An arginine projects from a helix of the target, offering a positive charge, hydrogen-bond donors and a long flank to pack against. The target is a Bifidobacterium EIIA 2 protein of the phosphoenolpyruvate-dependent sugar phosphotransferase system, possibly a single domain of it, and the binder is a nanobody. All structures and binding outcomes here come from computer modelling, not experiment.

Target: MKRLMVWEPALAANDKHTLISSVAESLAQQGVVSFGEQDALVEALVAREDLGNTLIATNTAIPHATCPAVTEGAFVYVKLAEPLLDWSEGAAVDRFVFTVVPEQPSADDGEAVKRFFTSLADDAVLNVFSTGSQESVTQIFQ

Starting nanobody: QVQLVESGGGLVQPGRSLRLSCAASGYTISGEFAAWYRQAPGKQRELVASIFTEDSIDYADSVKGRFTISRDNGKNTVYLQMNSLKPEDTAVYYCNVAGQLYWGQGTQVTVSS

Computed backbone of the complex, before any changes:
Amino acid sequence: MKRLMVWEPALAANDKHTLISSVAESLAQQGVVSFGEQDALVEALVAREDLGNTLIATNTAIPHATCPAVTEGAFVYVKLAEPLLDWSEGAAVDRFVFTVVPEQPSADDGEAVKRFFTSLADDAVLNVFSTGSQESVTQIFQ
Amino acid sequence: QVQLVESGGGLVQPGRSLRLSCAASGYTISGEFAAWYRQAPGKQRELVASIFTEDSIDYADSVKGRFTISRDNGKNTVYLQMNSLKPEDTAVYYCNVAGQLYWGQGTQVTVSS
């Protein structure tokens, strides 16, 4: 499982599709997504969000997908300088924990996904993801 | 909107069985992380069972060998089969899918003579 931290990136536009495309491109640069398959991951993330938004707090989402183009599981934490207003109606979302996995995750990837999702039942962990400093997020993003 | 509805709890004698259900709507559970938690009076909420894939299932030590988590993607439902129930299993049981902000109301399980 790879872990990326993206703090206040320079996005070409402050919207949902631009963010998801930027994350998919970053993962392709890290070798997590097969070269030339970024659009498949973008489509999977959008399709998953369309089934039901992934908000865990009013400003925080956990977009995730299983995708054949993914070669290794990855988490990407994103904190935006300016919130997205088009992620979910009525919400200004500036914190994201992206989770992407292959169709056949390794045992290590499976364990990391379980640990992440169960950790959100702890309000202290949720608060760090939703409002924490870069240092605080980095400490729990292991 | 995502909704999770737990059912199947009740009052039973020690050694009996119950099956809990967690029906999801507004959300597809196929391929999603799901977990059952429980909270007894005066105690912290604890993880009982979790499932990510058929090969990625975990149980609390106190329930291992007695409880089985499963899902039916066709019914969009997660189950907890609870066998050989003990008084120590008395709690409100909650399900959660993909770490969603929303929790169900829970279902009460009471194991008593």

Numbering runs sequentially along each chain, without an antibody scheme. Each variant is built on, and compared with, the current lead, initially this starting nanobody.

Problem: What happens when the binder's CDR1 glutamate 32 changes to histidine?

Solution: Computed binding goes down sharply. Glu32 forms a salt bridge with the target's Arg48 and a hydrogen bond with its His64. With histidine, the model finds no reliable placement for the binder, suggesting that the acid helps anchor it.

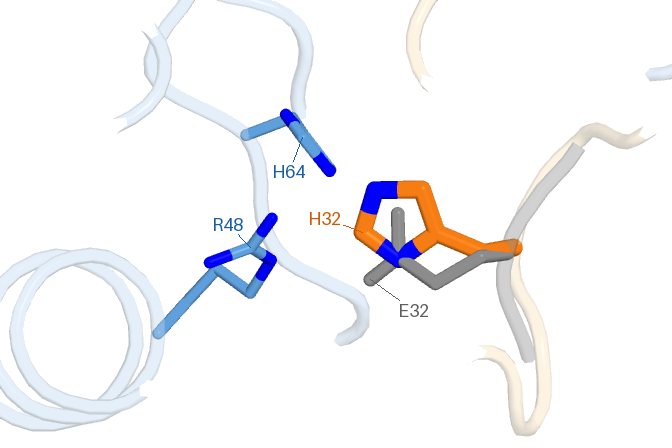
Glutamate 32 to histidine, laid onto the earlier pose near target Arg48 and His64, with the old side chain gray, the new orange and target residues blue. The close-ups each come from a single predicted structure, whose polar contacts are dashed; the text follows the consensus of the predictions, so the two can differ.

Problem: How does aspartate 58 to glutamate, in CDR2, fare?

Solution: It comes out behind in the prediction. Both acids lie near the target's like-charged Glu111 and against its Lys114, but only aspartate forms a salt bridge to that lysine here. The binder's Phe52 also loses contact with Lys114. The extra length may fit poorly in this setting.

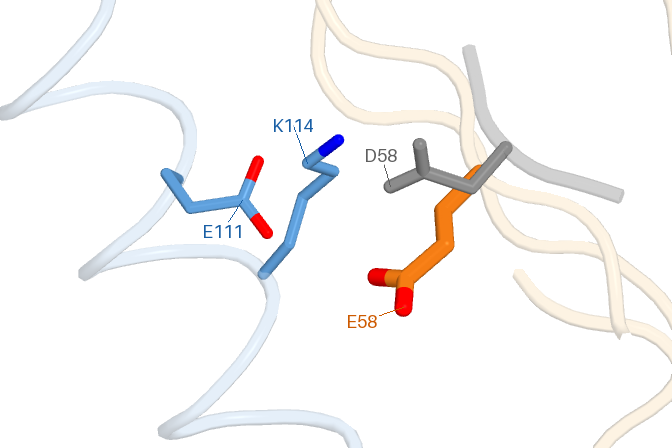
Aspartate 58 to glutamate, with target Glu111 and Lys114.

Problem: What about glutamate 32 to threonine?

Solution: This variant is far less likely to bind, by the model. Again no dependable pose emerges. Short, neutral threonine presumably cannot replace glutamate's links to the target's Arg48 and His64.

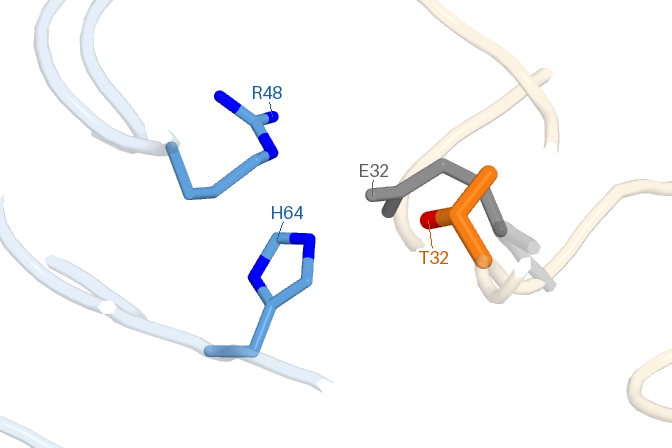
Glutamate 32 to threonine, with target Arg48 and His64.

Problem: In CDR3, what does glutamine 100 to arginine do?

Solution: Computed binding goes up, and this becomes the current lead. Glutamine has no consistent partner. Arginine forms a salt bridge with the target's Asp123, hydrogen-bonds to the backbone of Leu120 and Ala121, and rests against Leu120 and Leu126. Its long stem and charged tip seem well matched to this greasy patch with an acidic edge.

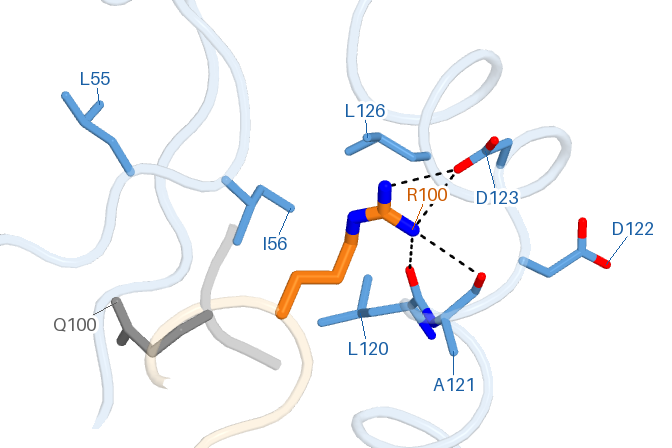
Glutamine 100 to arginine, with target Leu120, Ala121, Asp123, Leu126 and neighbours.

Problem: How does the model treat serine 56 to aspartate, in CDR2?

Solution: The variant comes out behind. Serine touches the target's Gly110 and hydrogen-bonds to the Glu111 backbone. Aspartate touches Gly110 and Lys114 but loses that bond. A negative charge may be unwelcome so near Glu111.

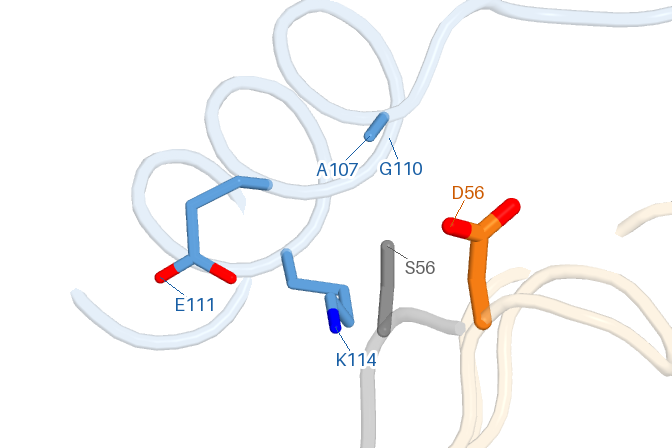
Serine 56 to aspartate, with target Ala107, Gly110, Glu111 and Lys114.

Problem: And serine 56 to asparagine?

Solution: Computed binding is about level, so the current lead stays. Asparagine keeps the contact with the target's Gly110 and trades the Glu111 backbone bond for one to Ala107. Since it resembles aspartate in shape, charge looks the likelier cause of aspartate's setback.

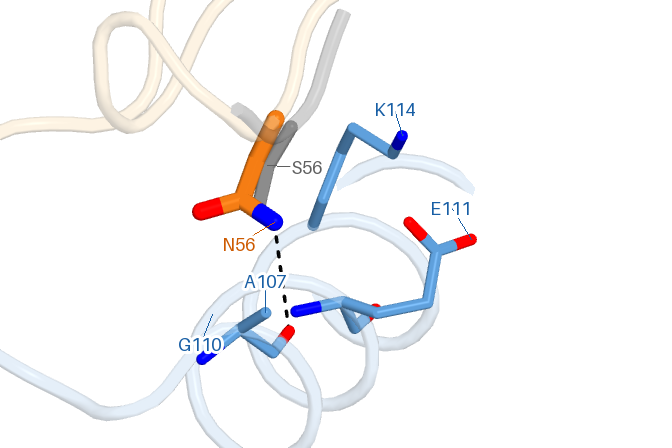
Serine 56 to asparagine, with target Ala107, Gly110, Glu111 and Lys114.

Problem: What follows from glycine 99 to threonine, in CDR3?

Solution: The prediction puts it far behind. Glycine only grazes the target's Phe117. Threonine meets the target's Thr54, but the binder's neighbouring Arg100 loses its packing against Leu120 and its backbone bond to Ala121. The loop may need glycine's smallness or flexibility.

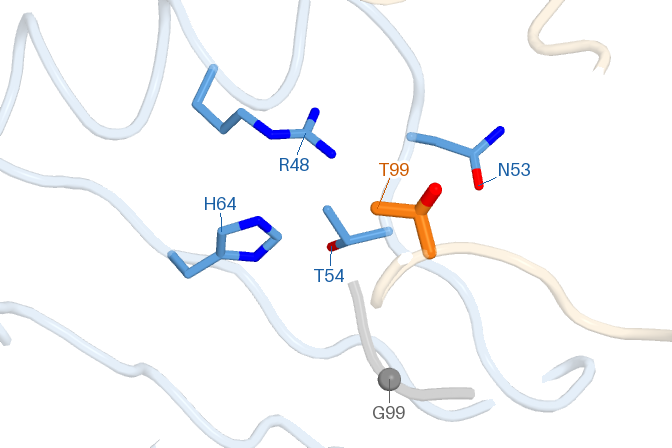
Glycine 99 to threonine, with the old binder laid onto the new pose near target Arg48, Asn53, Thr54 and His64.

Problem: What does glycine 31 to histidine do in CDR1?

Solution: The variant is more likely to bind, by the model, and takes over as the current lead. Glycine hardly reaches the target's Thr66, whereas histidine settles against it, apparently filling spare room.

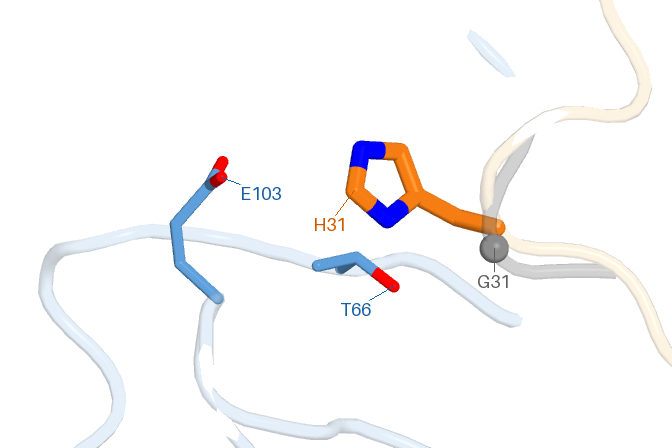
Glycine 31 to histidine, with target Thr66 and Glu103.

Problem: How do alanine 34 to valine in CDR1 and phenylalanine 52 to tyrosine in CDR2 fare together?

Solution: The pair comes out ahead in the prediction and is carried forward. Neither residue at 34 makes lasting target contact. The ring at 52 stays against the target's Gly110 and Val113, exchanging Val101 for Pro105. Elsewhere, the binder's Ala98 meets target Phe117 and its Asp58 no longer sits close to Glu111, though its Tyr27 and Ser56 lose hydrogen bonds. Neither substitution can be credited alone.

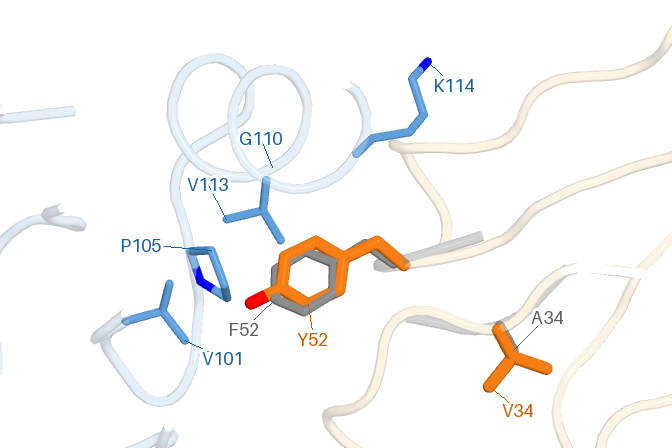
Phenylalanine 52 to tyrosine and alanine 34 to valine, with target Val101, Pro105, Gly110, Val113 and Lys114.

Problem: What about phenylalanine 33 to tyrosine in CDR1, with aspartate 58 to glutamate?

Solution: Computed binding barely moves, and neither is kept. Tyrosine preserves the ring's contacts with the target's Lys114, Phe117 and Thr118, adding a hydrogen bond to Thr118. This time glutamate retains the Lys114 salt bridge, so its length is not always an obstacle. The substitutions may each be neutral or may cancel.

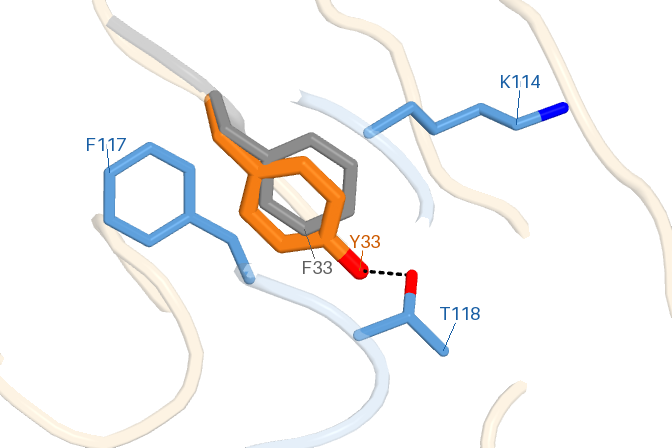
Phenylalanine 33 to tyrosine, with target Lys114, Phe117 and Thr118.

Problem: Where does glycine 99 to methionine land?

Solution: Computed binding falls steeply. Methionine presses against the target's Phe117, Leu120 and Ala121, which glycine only brushes, while the binder's Phe33 loses contact with Thr118. As with threonine, a side chain here seems to disturb the surrounding fit.

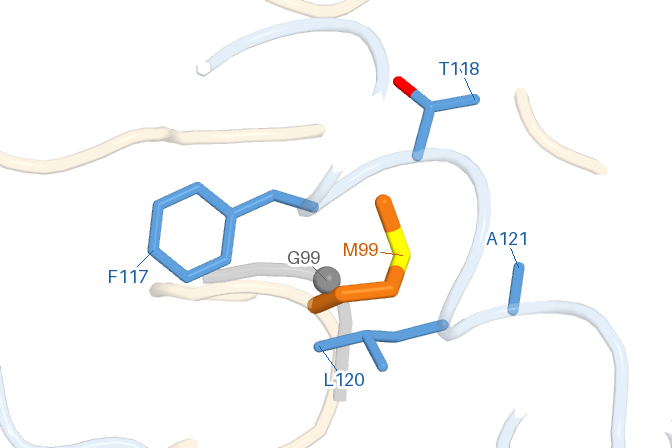
Glycine 99 to methionine, with target Phe117, Thr118, Leu120 and Ala121.

Problem: What is the effect of tyrosine 27 to asparagine in CDR1 plus tyrosine 102 to threonine in CDR3?

Solution: This variant is much less likely to bind, by the model. Tyr27 lies against the target's Arg48 and Leu51; asparagine keeps only Leu51. Tyr102 hydrogen-bonds to Arg48 and the backbone of Gly52 and Asn53; threonine holds no regular contact. The binder shifts, and its Arg100 loses its backbone bonds. Either substitution, or both, could be responsible.

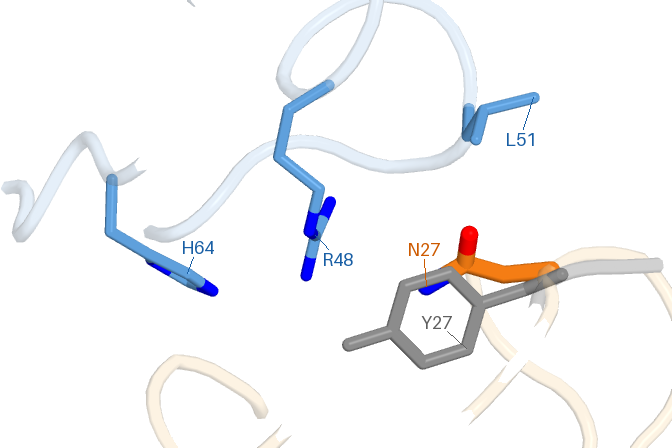
Tyrosine 27 to asparagine, with target Arg48, Leu51 and His64.

Problem: How does valine 34 to threonine fare alongside serine 56 to aspartate?

Solution: The prediction places the pair behind. Position 34 still has no stable target partner, aspartate again adds contact with the target's Lys114, and the binder's Tyr27 loses its packing against Arg48. The result agrees with aspartate's earlier showing, though threonine's share is unknown.

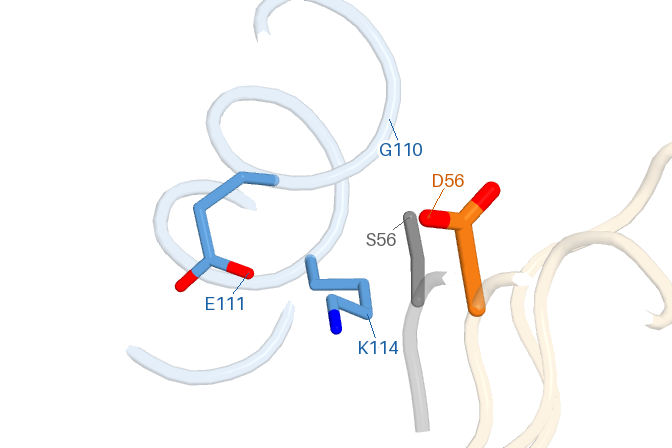
Serine 56 to aspartate, with target Gly110, Glu111 and Lys114.

Problem: What happens with glutamate 32 to methionine?

Solution: Computed binding goes down. Methionine lies against the target's His64 and Phe117 but gives up the Arg48 salt bridge and its own hydrogen bond to His64. Packing may soften the loss, yet every replacement at 32 points to a preference for the acid.

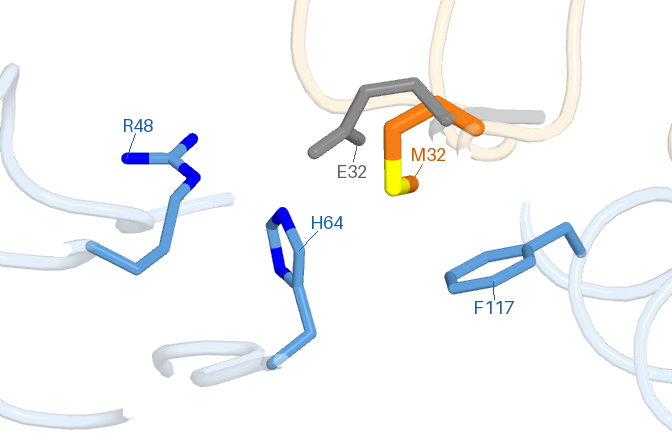
Glutamate 32 to methionine, with target Arg48, His64 and Phe117.

Problem: In CDR3, what comes of leucine 101 to phenylalanine?

Solution: It finishes far behind in the prediction. Leucine nestles among the target's Thr54, Ile56 and Ile62. Phenylalanine keeps only Ile56, and the binder's Tyr102 loses its hydrogen bond to Arg48. The rigid ring probably has the wrong shape for this hollow.

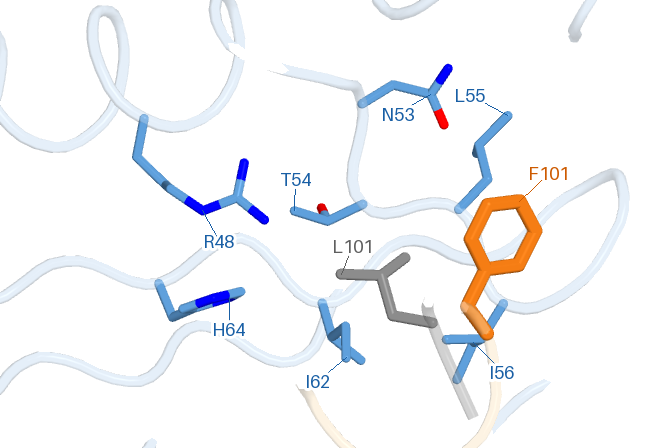
Leucine 101 to phenylalanine, with target Thr54, Ile56, Ile62 and neighbours.

Problem: What does tyrosine 102 to asparagine do?

Solution: Computed binding drops heavily. Asparagine keeps none of tyrosine's bonds to the target's Arg48, Gly52 and Asn53, and the binder's Tyr27 loses its packing against Arg48. Like threonine, it is polar but probably too short. Changing this position alone is enough for a large predicted loss.

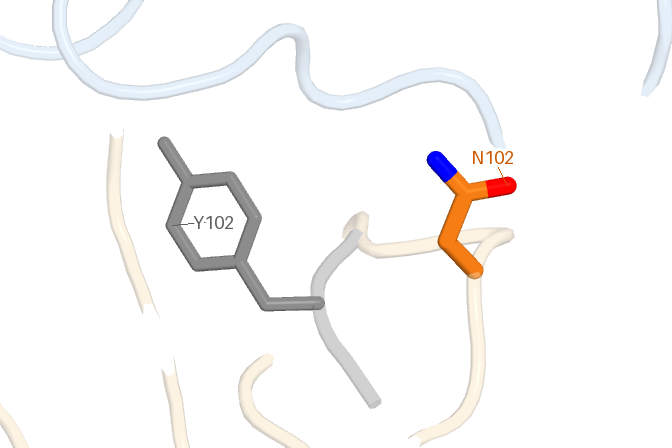
Tyrosine 102 to asparagine, with the old binder laid onto the new pose and no target residue close enough to draw.

The best design carries glutamine 100 to arginine, glycine 31 to histidine, alanine 34 to valine and phenylalanine 52 to tyrosine. It comes out far ahead of the start in the prediction, with a confidently modelled interface.

Final nanobody: QVQLVESGGGLVQPGRSLRLSCAASGYTISHEFVAWYRQAPGKQRELVASIYTEDSIDYADSVKGRFTISRDNGKNTVYLQMNSLKPEDTAVYYCNVAGRLYWGQGTQVTVSS

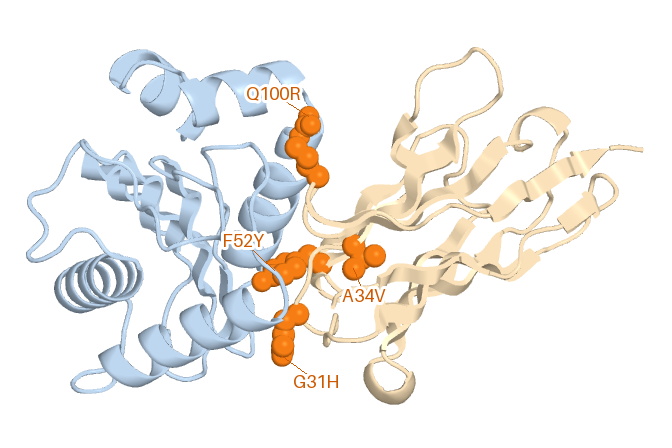
The final complex, target pale blue and binder pale orange, with side chains that differ from the start as orange spheres.

The predictions favor surrounding the target's Arg48 with glutamate at binder position 32, which also engages His64, and tyrosine at 102, with Tyr27 alongside. In CDR3 they favor glycine at 99, arginine at 100 reaching the target's Asp123, and leucine at 101 in the hydrophobic hollow. Histidine at 31 covers the target's Thr66, aromatic rings at 33 and 52 line the helix running from Gly110 to Thr118, and an acid at 58 pairs with Lys114. They disfavor removing the charge at 32, aspartate at 56, added bulk at 99 or 101, and a short side chain at 102.